The target is a domain of alpha-tectorin (UniProt Q9YH85): ASCIVSGYGHYLTFDGFSFDFQSSCALVLCTTIHGACERSDTFPTFTVTVTAKNEDRDTSLACVVKQVEVEVFNYYIVIHRAYKYTVMINNERLYLPLKLGQGKVNIFAFGFHIVVETDFGLKVVYDWKTFLSVTIPRSFQNLTYGLCGRYNGNPDDDLVAAGGTPRFGVTDFVQSWAKRDTFCR

The starting antibody Fv, numbered sequentially along each chain, is: VH: QVQLVQSGAEVKKPGSSVKVSCKASGYTFSSYFMSWVRQAPGQGLEWIGGIIPEFGYANYNAKFQGRVTITVDKSTTTAYMELSSLRSEDTAVYFCARESGRSYSYGMDVWGQGTTVTVSS VL: DIQMTQSPSSLSASVGDRVTITCKASQSIDSYVAWYQQKPGKAPKFLIYAASSLQSGVPDRFSGSGSGTDFTLTISSLQPEDFATYFCQQSYDSPYTFGQGTKLEIK

Folding the sequences together gives this model.
Amino acid sequence: ASCIVSGYGHYLTFDGFSFDFQSSCALVLCTTIHGACERSDTFPTFTVTVTAKNEDRDTSLACVVKQVEVEVFNYYIVIHRAYKYTVMINNERLYLPLKLGQGKVNIFAFGFHIVVETDFGLKVVYDWKTFLSVTIPRSFQNLTYGLCGRYNGNPDDDLVAAGGTPRFGVTDFVQSWAKRDTFCR
Amino acid sequence: QVQLVQSGAEVKKPGSSVKVSCKASGYTFSSYFMSWVRQAPGQGLEWIGGIIPEFGYANYNAKFQGRVTITVDKSTTTAYMELSSLRSEDTAVYFCARESGRSYSYGMDVWGQGTTVTVSS
Amino acid sequence: DIQMTQSPSSLSASVGDRVTITCKASQSIDSYVAWYQQKPGKAPKFLIYAASSLQSGVPDRFSGSGSGTDFTLTISSLQPEDFATYFCQQSYDSPYTFGQGTKLEIK
């Protein structure tokens, strides 16, 4: 299944629920890490985070995907639209293509996209502009949290907040997945 | 042998649609970006769009104003380009071409033979 | 869109000549340039990628250079089979764009 972020702050969850939200915060799209006591000895752990930015040229097209972060194995991967065809790996900038851990993680250009893929089937595809997709295999059903939802076949429960109130469900949901105390809205 | 074989020439009237096929063989179809490029008589090359076959994600040249659809059928390793609302200026040879997707980003290394599309009243 | 401007538009040369074709991008595109050869009635043939890397099976009389905005294709000693039209193409950003072509003619 795939989760999609597209221009204008549009989100489509693994289960097909869609919502719109514009934020400059770093937001957790998909993580297998939830709560302090979760154990992952039967599946790999990862986190994918997206950061959007307003374009000041045209307010109707104001939201681009500025940065994508992928935490997997011992790698912290940062993809920033200003530095095309490179990525930061554990604070070191490297040119594509990259093969990490003897193929555990591959990072490469494919058409107009950068692709991060792992040996367990995580795929992150980003067009350096407005389109981002996260694809995971069926083995991760019910094992994921974040803006991409629960991956349980039910779009009606995809808005599981990390601790929000139900008043403005989408707003509280998105804010609950904002990463740390960043200066953002 | 790596090979891209396209469907045959088409003669079309203005306002109609054309769908050109490109059959790939001799390589892992899903591992290469597939582009469509056209060339009007006596003119240069113009990129129409392309698709990542593994995911079905297509990119289009905005010049075609939503008139083009690019798709793939992975089971037959065939790419398709459909251009609608044809005009006389769409008369051209249409090529498919692949680009490596798992190495350095670089140009189109294998091209189809081309499909001539003629739009006339 | 990134504009690719080739120079010259046409060129007359003799077998054995050294030929240089240039391509200028409207913005910096690092080394994301490919070069193609096209003969009449045929699909383009891939020659050079990443500005200077020679595609497998291409004779070493072909070479490419440049980065940023200015790129050059050089044929060190023309052969009869080299008379064709040559195109540069940027692969930095969507849409892919080509130079207008340089027609290389005998004499």
């Amino acid at each position: 299944a795939s989760c999609i972020v597209s221009g204008y702050g549009h989100y489509l969850t693994f289960d097909g629920f869609s919502f719109d939200f514009q934020s400059s915060c770093a937001l957790v799209l998909c993580t297998t890490i939830h709560g302090a006591c979760e154990r992952s000895d039967t599946f790999p752990t990862f986190t994918v985070t997206v950061t959007a930015k307003n374009e000041d040229r045209d307010t109707s097209l104001a939201c681009v995907v500025k940065q994508v972060e992928v935490e997997v194995f011992n790698y912290y991967i940062v993809i920033h639209r200003a530095y095309k065809y490179t990525v930061m790996i554990n604070n070191e900038r490297l040119y594509l293509p990259l093969k990490l851990g003897q193929g555990k993680v591959n990072i490469f250009a494919f058409g107009f996209h950068i692709v991060v893929e792992t040996d367990f089937g995580l795929k992150v595809v980003y067009d350096w502009k407005t389109f981002l997709s996260v694809t995971i295999p069926r083995s991760f059903q019910n094992l994921t949290y974040g803006l991409c939802g629960r991956y349980n076949g039910n779009p009606d429960d995809d808005l599981v907040a990390a601790g929000g109130t139900p008043r403005f469900g989408v707003t509280d949901f998105v804010q609950s997945w904002a990463k740390r105390d960043t200066f953002c809205r | 042998q790596v090979q891209l074989v396209q469907s045959g020439a088409e003669v079309k009237k203005p306002g109609s649609s054309v769908k050109v096929s490109c059959k790939a063989s001799g390589y892992t179809f899903s591992s290469y970006f597939m582009s469509w490029v056209r060339q009007a008589p006596g003119q240069g090359l113009e990129w129409i769009g392309g698709i990542i076959p593994e995911f079905g994600y297509a990119n289009y040249n905005a010049k075609f104003q939503g008139r083009v659809t690019i798709t793939v059928d992975k089971s037959t390793t065939t790419a398709y380009m459909e251009l609608s609302s044809l005009r006389s200026e769409d008369t051209a040879v249409y090529f498919c071409a692949r680009e490596s997707g798992r190495s350095y980003s670089y140009g189109m290394d294998v091209w189809g033979q081309g499909t001539t599309v003629t739009v006339s009243s | 869109d990134i504009q690719m401007t080739q120079s010259p538009s046409s060129l007359s040369a003799s077998v054995g000549d050294r030929v240089t074709i240039t391509c200028k991008a409207s913005q910096s595109i690092d080394s994301y340039v490919a070069w193609y050869q096209q003969k009449p009635g045929k699909a383009p043939k891939f020659l050079i990628y990443a500005a200077s890397s020679l595609q497998s099976g291409v004779p070493d009389r072909f070479s490419g250079s440049g980065s940023g905005t200015d790129f050059t294709l050089t044929i060190s000693s023309l052969q009869p089979e080299d008379f064709a039209t040559y195109f540069c193409q940027q692969s930095y950003d969507s849409p892919y764009t080509f130079g207008q072509g340089t027609k290389l003619e005998i004499k």

Every structure and every effect on binding here is computed by a model, not measured.

The first mutant combines H:E99->Y, H:S105->P and L:S94->N (H: and L: mark the heavy and light chains; target residues have no prefix). Of the original residues, only L:S94 steadily touches the target, at F112. The combination is computed to be probably unfavorable, so the starting design remains the current lead. The antibody shifts, with H:Y99 against F112 and L:N94 making a backbone hydrogen bond to K129. Lost contacts with F112, P97 and Y85 may outweigh these gains.

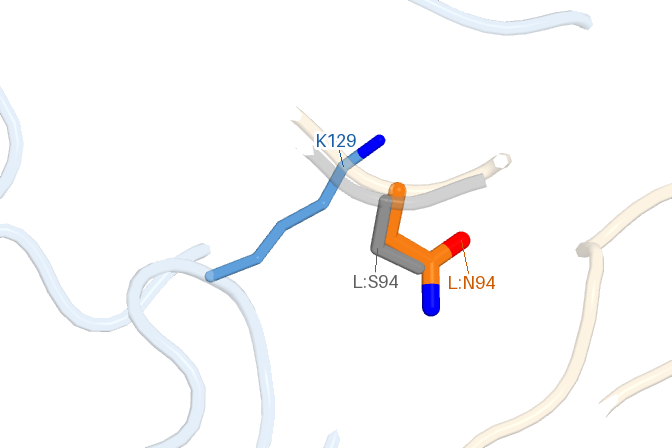
L:S94->N beside K129, with the old side chain in gray, the new one in orange and the target in blue. Only one of the repeated predictions is pictured each time, with dashes for its possible hydrogen bonds; some don't hold up in repeat predictions, and the text doesn't count them.

H:G50->A and H:Y106->W enlarge two residues that have no stable target contact. This pair comes out far behind in the prediction. The model cannot place the antibody reliably, so there are no contacts to explain why.

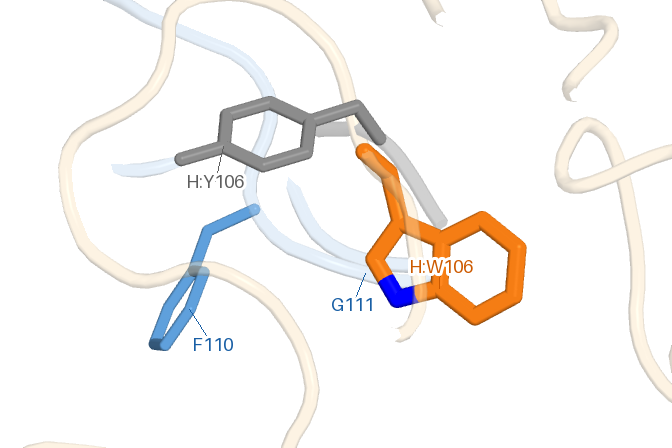
H:Y106->W, shown with target residues F110 and G111.

Next, H:F55->W and H:S100->P join H:S105->P and L:S94->N. H:F55, in CDR-H2, rests on K123 and V125, and L:S94 on F112, while neither CDR-H3 serine holds the target. The mutant comes out ahead in the prediction and becomes the current lead.

H:W55 reaches F110 and V115, H:P105 lies against Y85, and L:N94 stays on F112. H:R102 and H:S103 also form backbone-to-backbone hydrogen bonds with A109, in a target strand. Proline restricts backbone motion and may set up the loop for this pairing, though no single substitution can take the credit.

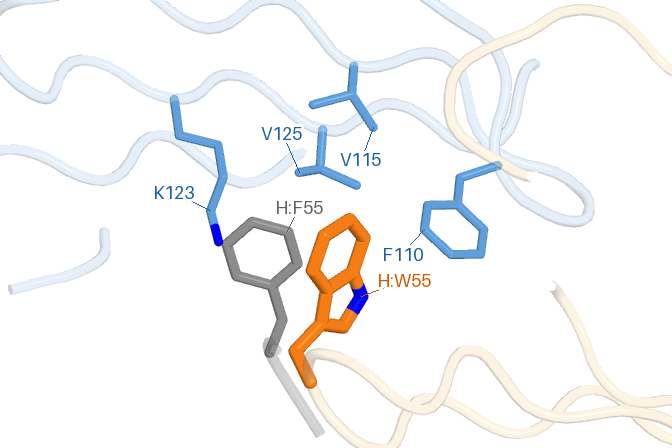
H:F55->W among target residues F110, V115, K123 and V125.

H:S103->T alters one of those A109 partners, and L:V33->L changes a CDR-L1 residue with no lasting target contact. Together they are computed to be slightly favorable, and both are kept. The A109 bond persists and nothing new appears, leaving the small gain unexplained.

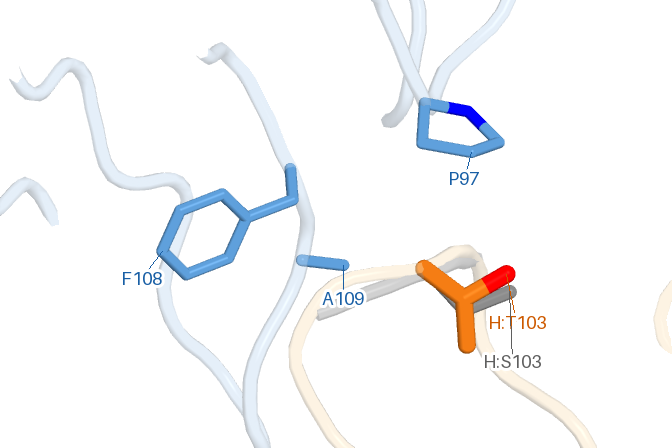
H:S103->T near target residues P97, F108 and A109.

H:I52->W puts a large aromatic where isoleucine sits against F110 and H113. By the model, this mutant is less likely to bind. The tryptophan keeps both contacts and adds V115 and V125, but H:W55 loses F110 and V115, and H:Y57 loses F131. The two tryptophans seem to compete for one patch.

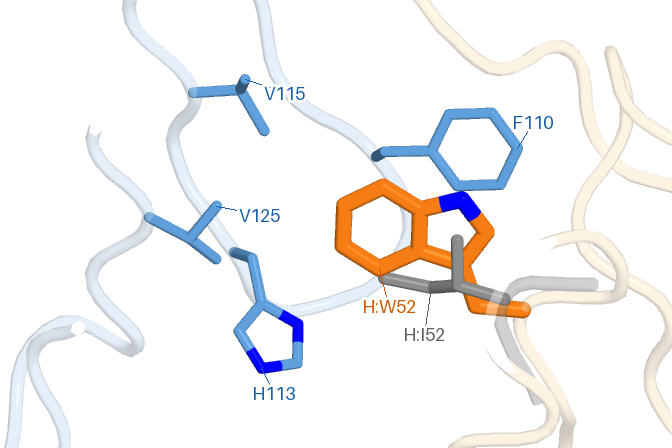
H:I52->W with target residues F110, H113, V115 and V125.

Two reversions, H:W55->F and H:T103->S, arrive with L:A34->N. In the current lead, H:W55 touches F110, V115 and K123, H:T103 pairs with A109, and L:A34 has no steady target partner. The prediction is essentially unchanged, and none is adopted. Phenylalanine gives up F110, but H:P53 picks it up and H:E54 forms a salt bridge with K123, perhaps balancing the loss.

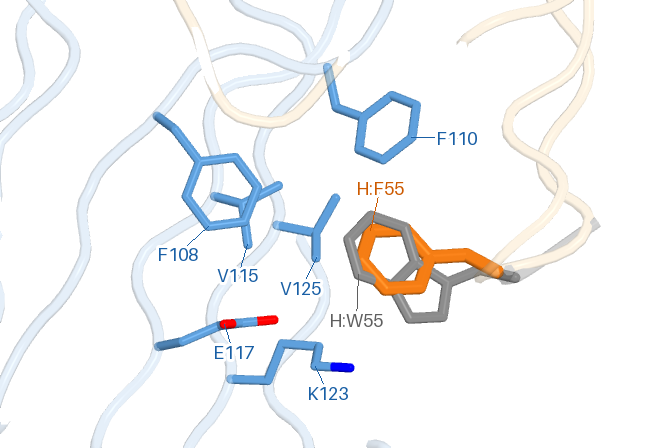
H:W55->F facing target residues including F110, V115 and K123.

H:W55->L alone swaps the same broad ring for a smaller aliphatic side chain. It comes out level in the prediction, so tryptophan stays. Leucine only grazes K123 and V125, while H:P53 and H:E54 again gain their contacts and H:P105 reaches A109. Neighbors apparently compensate for the missing ring.

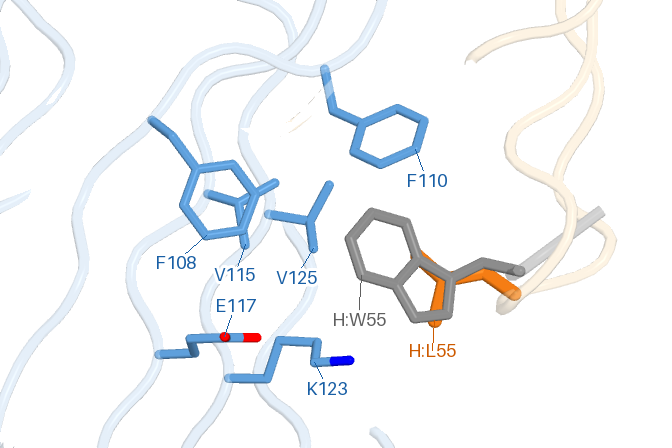
H:W55->L with target residues including F110, K123 and V125.

Now H:W55->L is combined with H:A58->T, at a CDR-H2 position without stable target contact, and H:T103->V, opposite A109. The trio falls slightly behind in the prediction and is dropped. H:L55 leans on K123, H:T58 brushes H113, and H:V103 keeps the backbone bond. H:Y57 and H:N59 gain hydrogen bonds to S133 and H113, respectively, while H:F33 leaves F112. These mixed changes offer no clear cause.

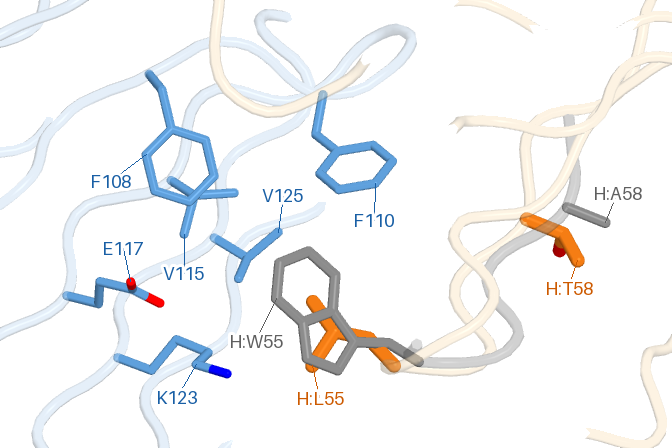
H:W55->L and H:A58->T, with target residues including F110, K123 and V125.

H:T103->V is then paired with L:S91->L, which replaces a CDR-L3 serine that just skims Y85. The computed effect is neutral, and the current lead stands. Valine preserves the A109 bond, and leucine likewise only skims Y85. A new hydrogen bond from H:Y57 to S133 may offset two losses: H:F33 on F112 and the backbone bond between L:Y92 and K84.

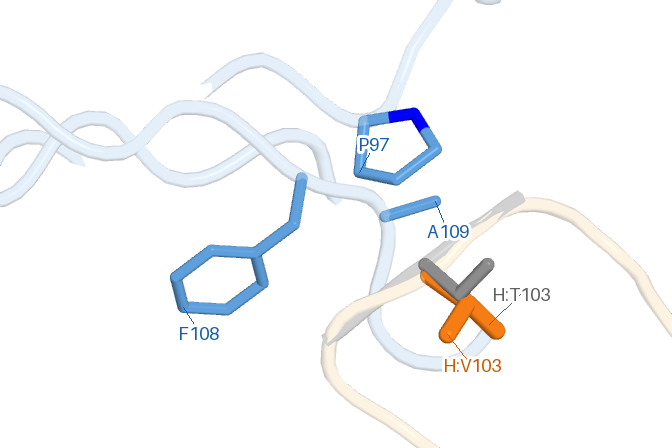
H:T103->V beside target residues P97, F108 and A109.

Another mutant groups H:W55->L, H:A58->T and L:S91->L. Of the outgoing residues, only the tryptophan has substantial contacts, with F110, V115 and K123. The model makes this combination more likely to bind, and it becomes the current lead.

H:L55 rests on K123, H:T58 lightly touches H113, and L:L91 brushes Y85 and F112. H:Y57 bonds to S133, and H:N59 now bonds to both H113 and the backbone of F112. Each substitution has appeared before without a gain, so the benefit probably depends on their combination, perhaps through a better fit around the F112 loop.

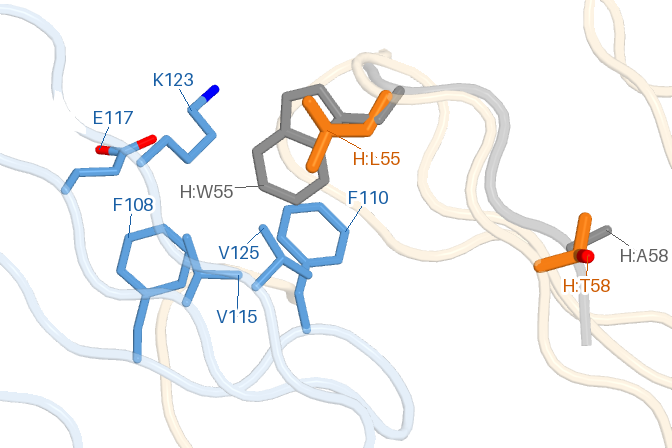
H:W55->L and H:A58->T, shown with target residues including V115, K123 and V125.

On this background, H:T103->V is tested alone, exchanging a hydroxyl for a methyl opposite A109. The prediction hardly moves, and threonine is retained. Valine adds contact with P97 and keeps the A109 bond. Serine, threonine and valine all support that bond, which suggests the backbone does the main work here.

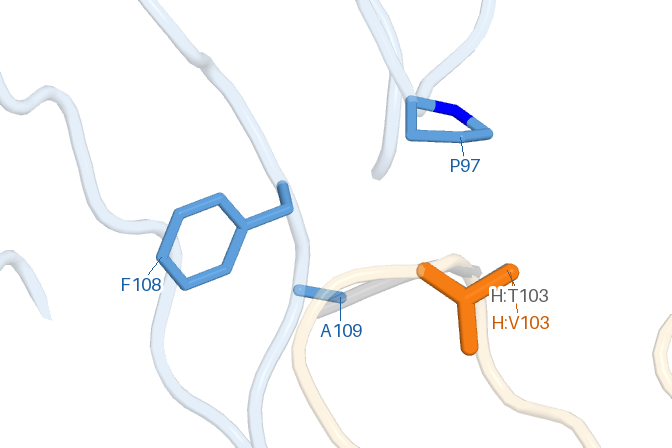
H:T103->V and target residues P97, F108 and A109.

H:P105->T replaces the CDR-H3 proline lying against Y85. This single substitution is computed to be strongly unfavorable. Threonine finds no steady partner, H:N59 loses both hydrogen bonds, H:L55 moves from K123 to V125, and H:E54 ends up near the similarly negative E117. Proline likely supplies both packing and a loop shape that seats the wider interface, although it was not enough to lift the first mutant.

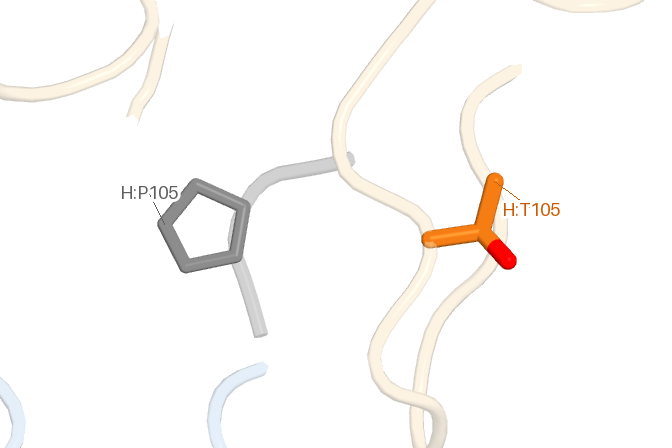
H:P105->T, with no target residue near enough to draw.

H:F33->V shrinks the CDR-H1 ring covering F110 and G111, while L:N94->T changes a residue touching F112. The model rates this mutant far less likely to bind. The antibody shifts: H:V33 meets F112, L:T94 adds hydrogen bonds to K129, and H:W47 loses F112. Removing the ring may unseat the antibody, but bonding from L:94 to K129 also accompanied the first mutant's shift, so either substitution could be responsible.

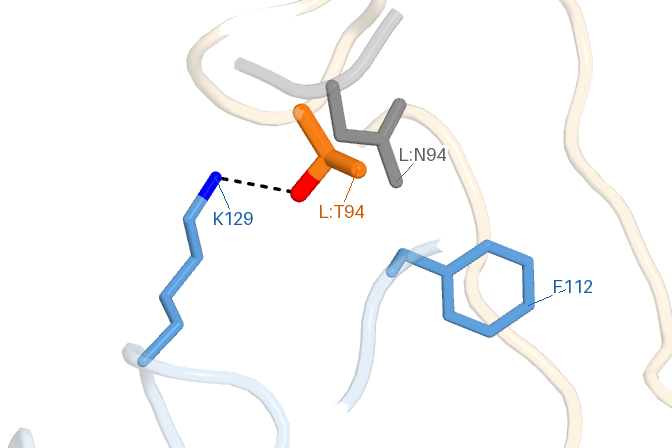
L:N94->T with target residues F112 and K129.

H:Y106->L changes a CDR-H3 tyrosine with no persistent target contact. It ties with the current lead in the prediction and is not kept. Leucine makes no steady contact either, so the ring appears dispensable.

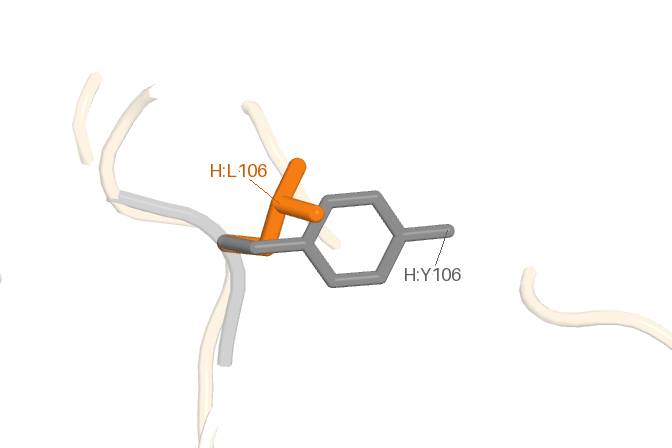
H:Y106->L, with no target residue within drawing range.

The best design overall carries H:F55->L, H:A58->T, H:S100->P, H:S103->T, H:S105->P, L:V33->L, L:S91->L and L:S94->N. It comes out far ahead of the start in the prediction, with a confidently modelled interface: VH: QVQLVQSGAEVKKPGSSVKVSCKASGYTFSSYFMSWVRQAPGQGLEWIGGIIPELGYTNYNAKFQGRVTITVDKSTTTAYMELSSLRSEDTAVYFCAREPGRTYPYGMDVWGQGTTVTVSS VL: DIQMTQSPSSLSASVGDRVTITCKASQSIDSYLAWYQQKPGKAPKFLIYAASSLQSGVPDRFSGSGSGTDFTLTISSLQPEDFATYFCQQLYDNPYTFGQGTKLEIK

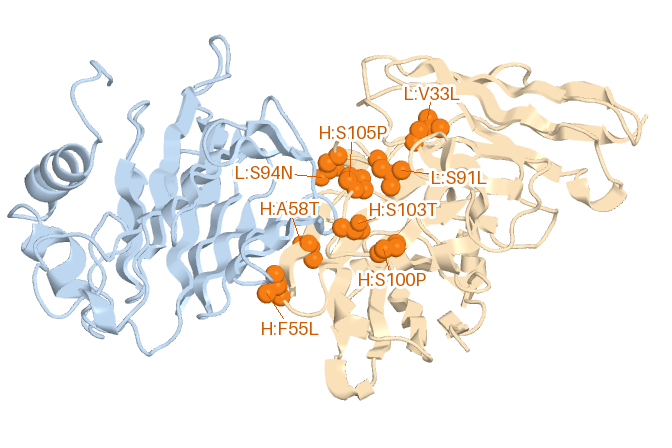
The final complex, with the target in pale blue, the antibody in pale orange and the substituted side chains as orange spheres.

For this target, the predictions favor nonpolar packing around three aromatic residues: H:F33, H:I52 and H:P53 on F110; H:W47 and L:Y96 on F112; and L:Y32, L:Y92 and H:P105 on Y85. That proline has the strongest support from a single substitution. The favored design also pairs the backbone of H:102 and H:103 with A109, and places hydrogen-bonding side chains at H:57 and H:59. Complementary charges complete it, with H:R102 at E117, H:E54 at K123 and L:D93 at K84.

The model tolerates aromatics or leucine at H:55, favoring leucine together with H:T58 and L:L91, and accepts serine, threonine or valine at H:103. It disfavors tryptophan at H:52 beside H:W55, threonine in place of H:P105, and the pairs H:G50->A with H:Y106->W and H:F33->V with L:N94->T. Extra contacts at one position are worth weighing against what its neighbors lose.